# Nanobody edits against the S4 domain of pseudouridine synthase A

The target is the S4 RNA-binding domain of ribosomal small subunit pseudouridine synthase A from Vibrio cholerae serotype O1.

Target sequence: MRLDKFLCDALGTTRKEATQLLKSGEVTVDDVVQKSGAFKLKETSCVEWQGREITLHGPRYIMMHKP

Starting nanobody, numbered sequentially along its chain: DVQLQESGGGSVQAGGSLTLSCTASGLDADRAYDGWYRQAPGKERELIATINLKGNTDYKDSVQGRFIITRDNTGDNTKSTVTLQMNRLKPEDTAVYYCNTFEFSIMRNTWGQGTRVTVSS

Predicted structure:
């Protein structure tokens, strides 16, 4: 999945907002700053922003993770 | 400018409930990403609950099922209230609680001053 699409889905941003956030240099993937929205995430990738792990959430995700 | 007013902190016995409120004004609430953090004495600040631009919520495992984040930005969208309902409180929940708002329209990060919560055994 593209990093910019991931941010749009997780944060609810537009593509432009996600791109601006990436260019600020405050988003990391596996502790490495990524500024390209085209960067391809693995299923194991850890995306962080301002000390927060960013994950995809919604009714389907919550149901799949219910212990 | 954005003004954040936190309220609802205080002292409660273990097993009790508290409701924290964060009232924000002067913001673009439709483009706001909101969260609650806490900092216990001698520990680092930690994220415990978020609500994204679409209204989806996420919780730290230690509070999942006990804490509920909600957001109300009815009206003209210049005022918003973010609430943290805290149930079945434990002494380990003792901390200063901070609300945080990030506005994507202008990339502005705003923090509250913090409200203290003390849970006695």
């Amino acid at each position: 999945m593209r990093l910019d699409k991931f941010l749009c889905d997780a944060l609810g941003t537009t593509r432009k907002e996600a791109t601006q956030l990436l260019k600020s240099g405050e988003v990391t993937v596996d502790d490495v700053v990524q500024k390209s929205g085209a960067f391809k995430l693995k299923e194991t990738s850890c995306v962080e922003w301002q000390g927060r792990e960013i994950t995809l959430h919604g009714p389907r995700y919550i149901m799949m993770h219910k212990p | 400018d954005v003004q954040l007013q936190e309220s609802g902190g205080g002292s409660v016995q273990a097993g009790g409930s508290l409701t924290l409120s964060c009232t924000a004004s002067g913001l673009d609430a439709d483009r706001a990403y909101d969260g609650w953090y806490r900092q216990a004495p001698g520990k680092e600040r930690e994220l415990i609950a978020t609500i994204n631009l679409k209204g989806n919520t996420d919780y730290k495992d230690s509070v999942q099922g006990r804490f509920i984040i909600t957001r109300d930005n009815t009206g003209d969208n210049t005022k918003s209230t973010v609430t943290l309902q805290m149930n079945r409180l434990k002494p380990e929940d003792t901390a200063v609680y901070y609300c945080n708002t990030f506005e994507f329209s202008i990339m502005r990060n705003t923090w509250g001053q913090g409200t203290r919560v003390t849970v006695s055994s």

Every structure and binding outcome here is a prediction, and nothing has been measured.

## 1. R31Q and F104D

Problem: How does the starting binder respond to R31Q in CDR1 and F104D in CDR3?

Solution: Predicted affinity falls sharply, and no reliable pose emerges. Originally, R31 forms a salt bridge with target E17, while F104 packs against target L11, T13, E17, L21 and W49. Glutamine removes the pairing charge, and aspartate brings a negative one to a largely hydrophobic patch. Either could be costly.

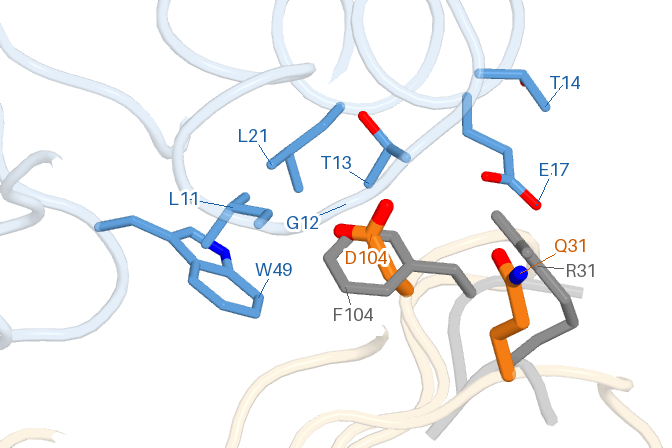
F104D and R31Q, overlaid on the earlier pose near target L11, E17 and W49, with old side chains gray, new ones orange and target residues blue. Here and below, any dashes link polar atoms that lie close in one sampled model; the text goes by what most predictions agree on, which may be fewer bonds.

## 2. Y33F and F104Y

Problem: What if CDR1 loses a hydroxyl through Y33F and CDR3 gains one through F104Y?

Solution: The modelled interaction gets much weaker, with no dependable pose. In the starting design, Y33 rests against target L11, W49 and R52. Both rings survive, so aromatic character alone seems insufficient; the hydroxyl at 104 may be awkward to bury.

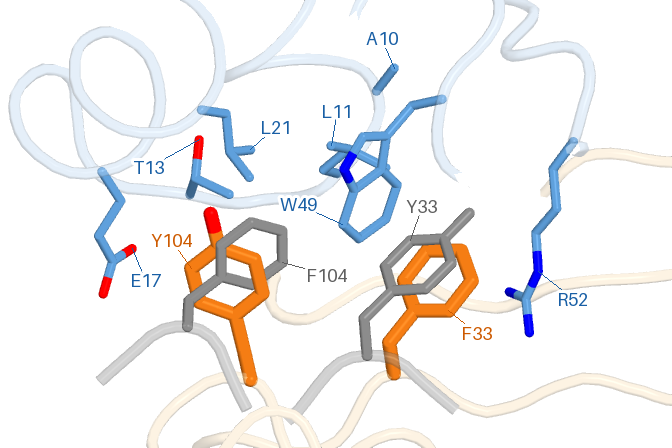
F104Y and Y33F with target L11, L21, W49 and R52.

## 3. R31Y and N52L

Problem: How do R31Y in CDR1 and N52L in CDR2 fare?

Solution: Predicted affinity is far lower, and the pose is uncertain. Binder N52 normally hydrogen-bonds to the backbone of target A10 and packs against L11. Leucine's side chain cannot make that bond, nor can tyrosine replace the salt bridge to target E17.

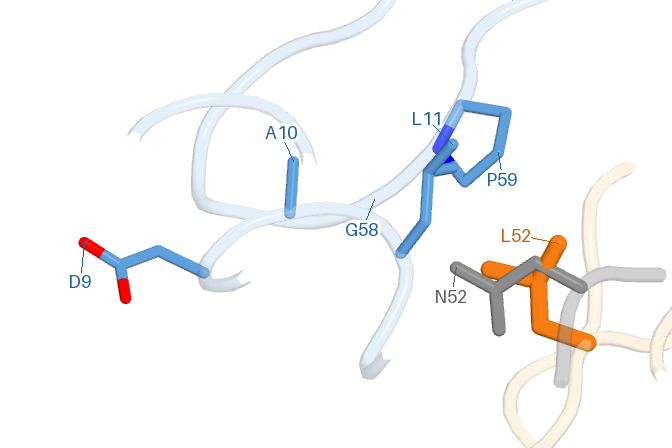
N52L with target D9, A10 and L11.

## 4. F102L and F104Y

Problem: What happens when CDR3 takes both F102L and F104Y?

Solution: Predicted affinity falls steeply, without a trustworthy pose. F102 ordinarily lies against target W49, where leucine would offer less flat surface. F104Y now appears in two weaker mutants, though never alone.

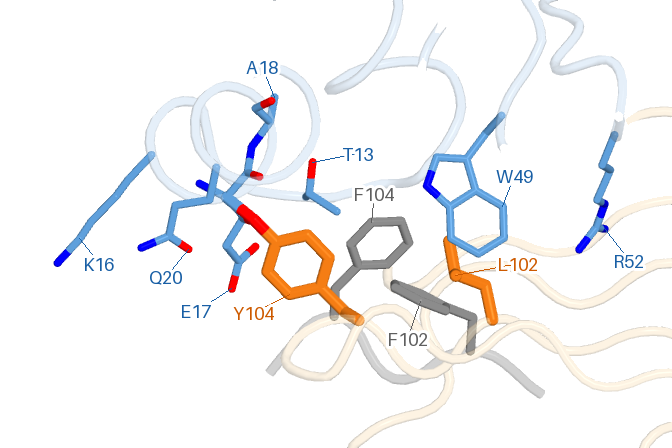
F104Y and F102L with target E17, Q20 and W49.

## 5. D58T and F104R

Problem: What comes of D58T in CDR2 with F104R in CDR3?

Solution: The modelled interaction becomes far weaker, and the binder cannot be placed reliably. D58 originally leans on target H57. Arginine at 104 might in principle pair with target E17, but probably suits the hydrophobic L11, L21 and W49 poorly.

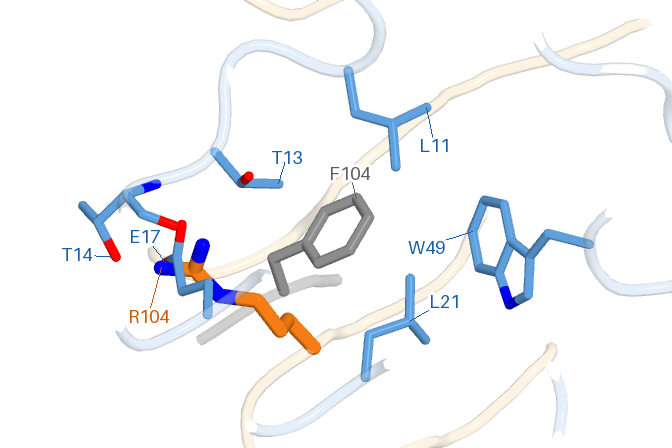
F104R overlaid on the earlier pose near target L11, E17, L21 and W49.

## 6. Y33E and L53P

Problem: How does the binder take Y33E in CDR1 and L53P in CDR2?

Solution: Predicted affinity rises sharply, and this mutant becomes the running best. E33 trades tyrosine's packing for a salt bridge with target R52. P53 still touches target G12, but loses leucine's contact with T13 and backbone hydrogen bond with L11. Binder K54 gains a hydrogen bond to the target's C8 backbone, while binder Y37 and N109 lose theirs to target R52 and Q50. The charge pair and a stiffer loop may outweigh these losses.

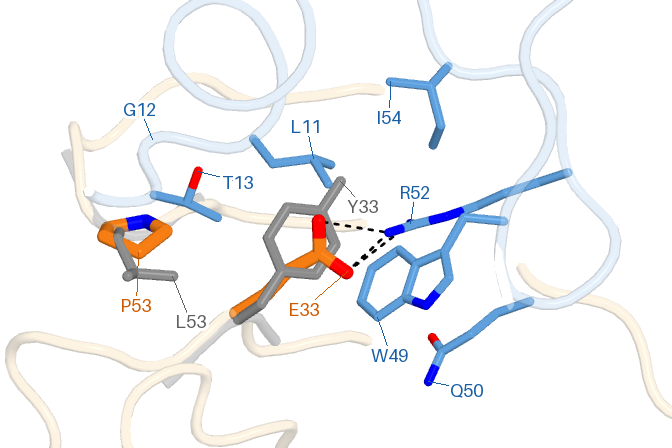
Y33E and L53P with target L11, G12 and R52.

## 7. N52W and S105K

Problem: With E33 and P53 in place, what do N52W in CDR2 and S105K in CDR3 do?

Solution: Predicted affinity is much lower, and no convincing pose appears. Tryptophan may be too bulky where binder N52 reaches the target's A10 backbone. S105 only grazes target E17 and Q20, so lysine's contribution is unclear.

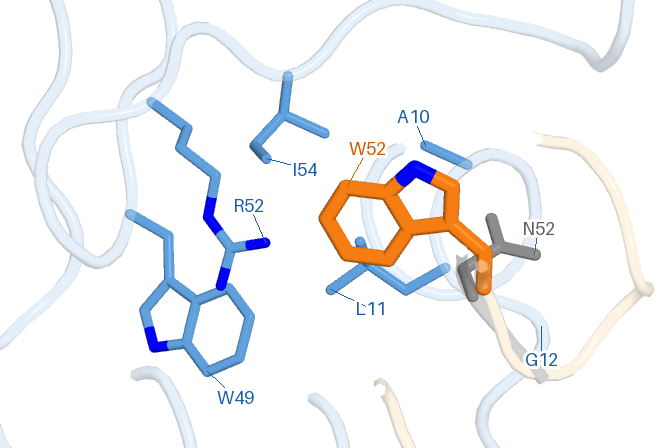
N52W with target A10, L11 and W49.

## 8. R31N and T57F

Problem: What follows from R31N in CDR1 and T57F in CDR2?

Solution: The modelled interaction gets much weaker. In the running best, R31 both pairs with target E17 and hydrogen-bonds to the G12 backbone; the shorter, neutral N31 merely brushes E17. Binder T57 skims target H57, but F57 finds no lasting contact. The binder's K54 bond to target C8 and N56 contact with target H57 also disappear.

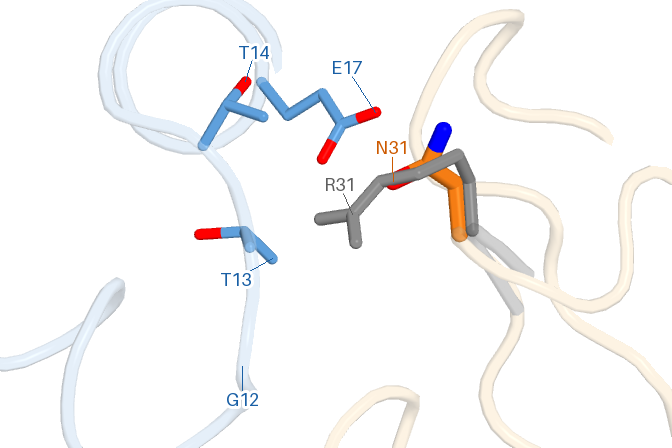
R31N with target G12, T13 and E17.

## 9. T57L and M107L

Problem: What is the effect of two leucines, T57L in CDR2 and M107L in CDR3?

Solution: Predicted affinity rises, giving a new running best. L107 packs against the target's helical Q20 and L21, as methionine does, and L57 still only skims target H57. These contacts do not explain the gain, though leucine's lower flexibility at 107 might help.

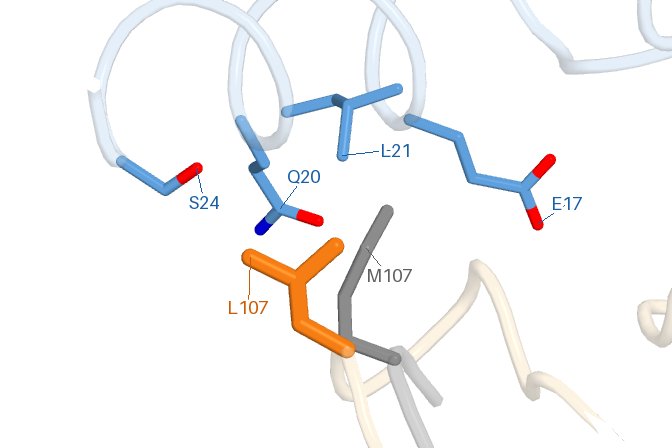
M107L with target Q20, L21 and S24.

## 10. N52H and L57K

Problem: With L57 and L107 carried forward, how does CDR2 handle N52H and L57K?

Solution: Predicted affinity falls a long way. Binder H52 keeps the contact with target L11 but loses the hydrogen bond to A10, and K57 drops the faint contact with target H57. Histidine can form hydrogen bonds, so asparagine's particular geometry may matter.

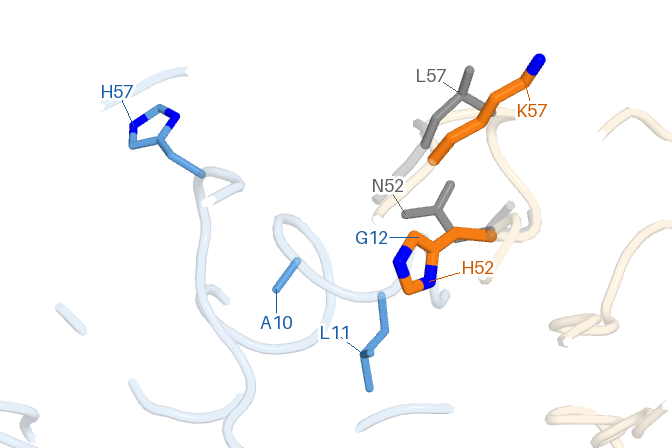
N52H and L57K with target A10, L11 and H57.

## 11. F102L and S105D

Problem: How do the CDR3 edits F102L and S105D play out?

Solution: The modelled interaction is far weaker, and the pose is unresolved. In the running best, F102 spans target L21 and W49, which leucine may cover less well. Aspartate at 105 could also repel nearby target E17.

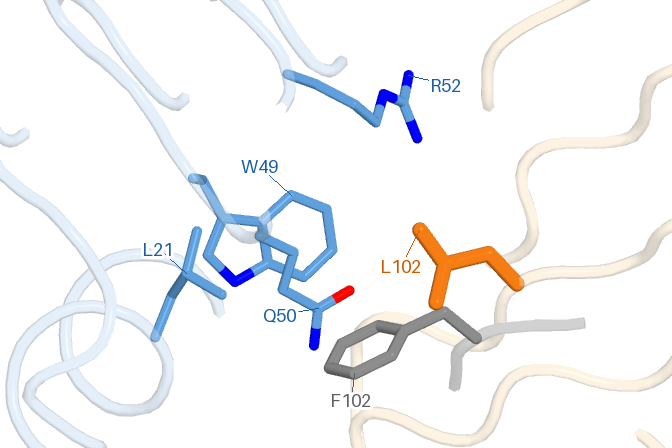
F102L with target L21, W49 and Q50.

## 12. D58E and F102M

Problem: What about the conservative edits D58E in CDR2 and F102M in CDR3?

Solution: Predicted affinity is much lower. The longer E58 leaves target H57 and only grazes T55 and I62. M102 retains target W49 but loses L21, suggesting that a flexible chain fills this space less well than a ring.

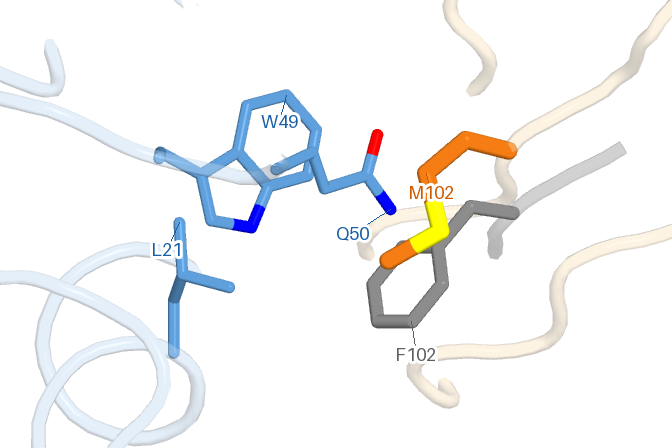
F102M with target L21, W49 and Q50.

## 13. T50Q and N109S

Problem: What results from T50Q in CDR2 and N109S in CDR3?

Solution: Predicted affinity falls heavily. Binder Q50 hydrogen-bonds to target R52, which threonine scarcely reaches. However, S109 loses asparagine's light contact with target Q50, and binder F102 slips off target L21. An added hydrogen bond need not improve the whole interface.

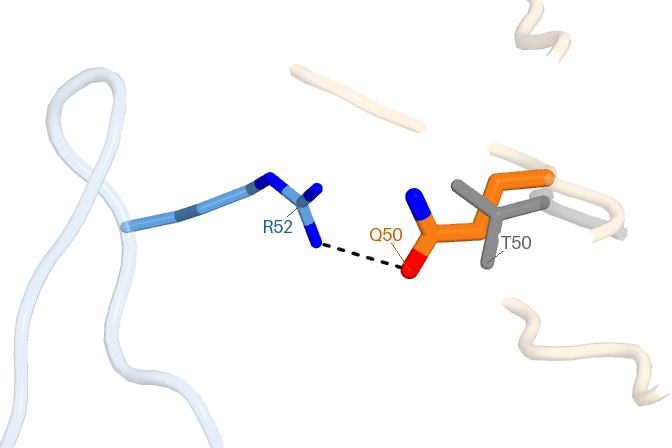
T50Q with target R52.

## 14. P53L and N56W

Problem: What if CDR2 returns to leucine through P53L and also takes N56W?

Solution: The modelled interaction gets far weaker. L53 adds target L11 and T13 to proline's G12 contact, and W56 packs against target H57, which N56 only brushes. Binder K54 moves its backbone bond from target C8 to D9. The extra packing does not explain the fall; losing proline's rigidity is one possibility.

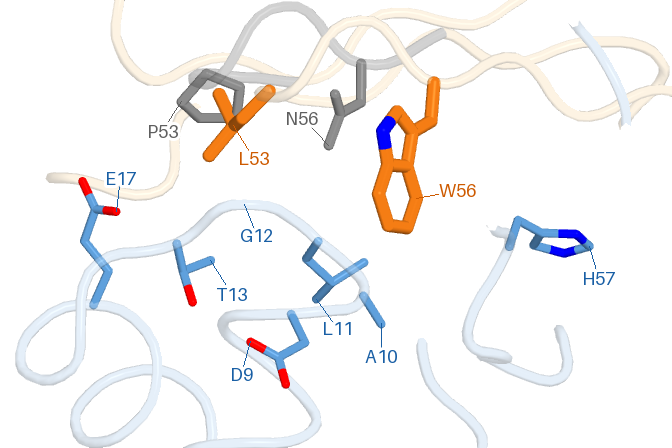
N56W and P53L with target L11, G12 and H57.

## 15. D34N and N56D

Problem: How does the binder respond to D34N in CDR1 and N56D in CDR2?

Solution: Predicted affinity is higher, and the mutant takes over as the running best. D56 settles against target H57, where N56 only brushes H57 and D9; a carboxylate may suit the histidine. Position 34 makes no lasting target contact before or after, so any effect is probably indirect. Binder K54 again switches from target C8 to D9, a shift also seen in the previous, weaker mutant.

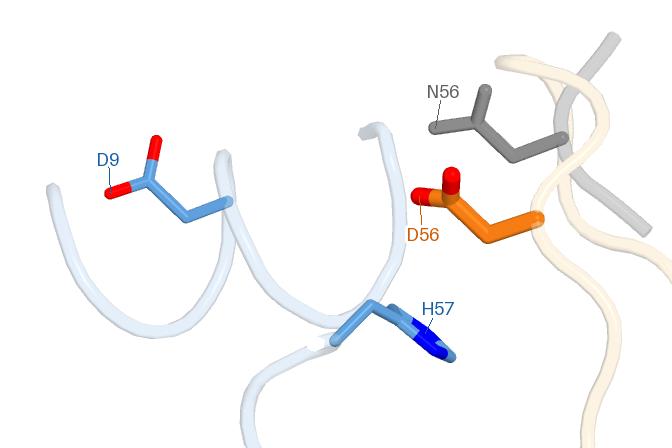
N56D with target D9 and H57.

## 16. E33Y and D56S

Problem: With N34 and D56 adopted, what do E33Y in CDR1 and D56S in CDR2 bring?

Solution: Predicted affinity falls sharply. Y33 regains packing against target L11 and W49, but replaces the R52 salt bridge with a hydrogen bond. S56 loses target H57, and binder K54 loses its bond to target D9. Both edits remove a negative charge, and either could matter.

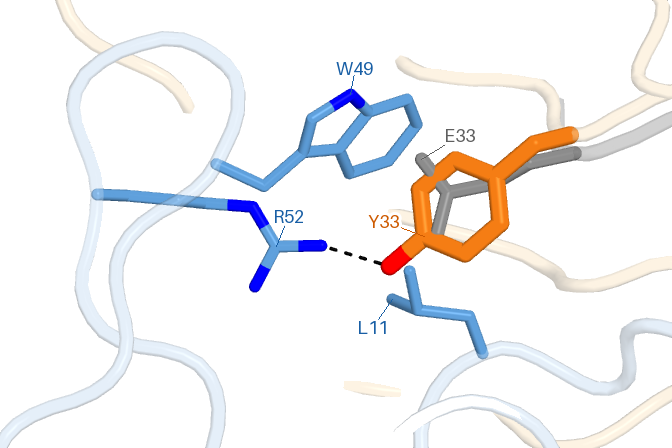
E33Y with target L11, W49 and R52.

## 17. N52A and S105F

Problem: What happens with N52A in CDR2 and S105F in CDR3?

Solution: The modelled interaction is much weaker, with no credible pose. Alanine lacks the amide that bonds to target A10, while phenylalanine may crowd target E17 and Q20. Replacements for binder N52, small or large, consistently accompany a fall, which fits a need for that bond.

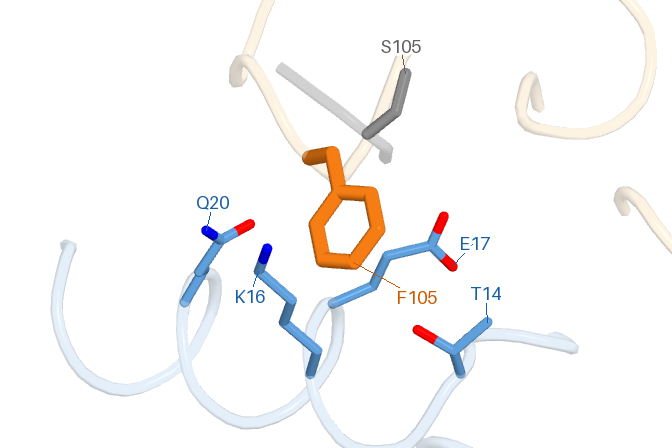
S105F overlaid on the earlier pose near target E17 and Q20.

## 18. F104K and L107V

Problem: How does CDR3 fare with F104K and L107V?

Solution: Predicted affinity is far lower, and the pose is undetermined. Lysine puts a charge where F104 packs against target L11, T13, E17 and W49. The shorter valine may fall short of target Q20 and L21, which L107 reaches.

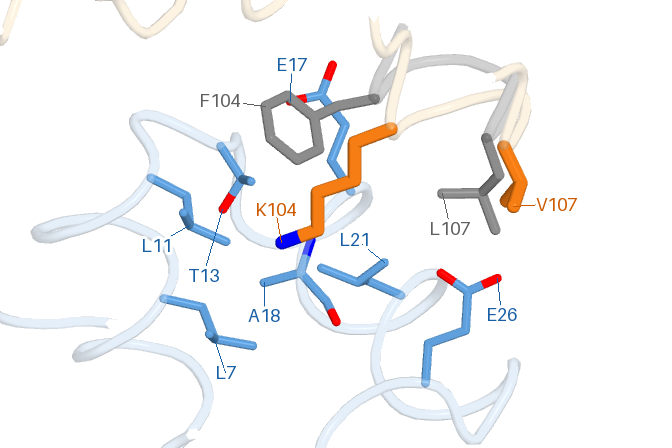
F104K and L107V overlaid on the earlier pose near target L11, E17 and L21.

## What this target wants

The best design overall is mutant 15, carrying Y33E, D34N, L53P, N56D, T57L and M107L. Its predicted affinity is far higher than the starting binder's, and its interface is modelled with confidence.

Final sequence: DVQLQESGGGSVQAGGSLTLSCTASGLDADRAENGWYRQAPGKERELIATINPKGDLDYKDSVQGRFIITRDNTGDNTKSTVTLQMNRLKPEDTAVYYCNTFEFSILRNTWGQGTRVTVSS

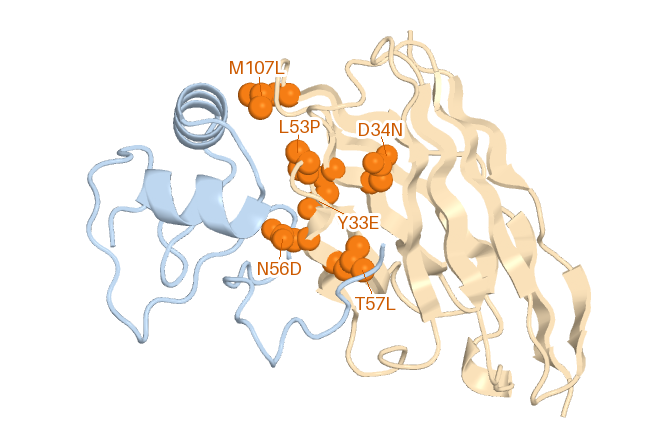
The final complex, with the target pale blue, the binder pale orange and side chains that differ from the start as orange spheres.

Because edits always come in pairs, individual preferences are inferences. The predictions favor hydrophobic CDR3 side chains: phenylalanines at 102 and 104 against the target patch of L11, L21 and W49, and leucine at 107 against target Q20 and L21. In CDR1 they favor complementary charges, R31 for target E17 and E33 for target R52, which framework L47 also touches.

In CDR2 they favor N52 bonding to the target's A10 backbone, P53 against G12, K54 bonding to the D9 backbone, and D56 against H57. Binder N34 and L57 come along without a clear interface role.

They argue against charge or a hydroxyl at binder position 104, non-aromatic residues at 102, replacing R31 or N52, and bulk or charge at 105. Extra contacts also offer no assurance of higher predicted affinity when they cost existing ones.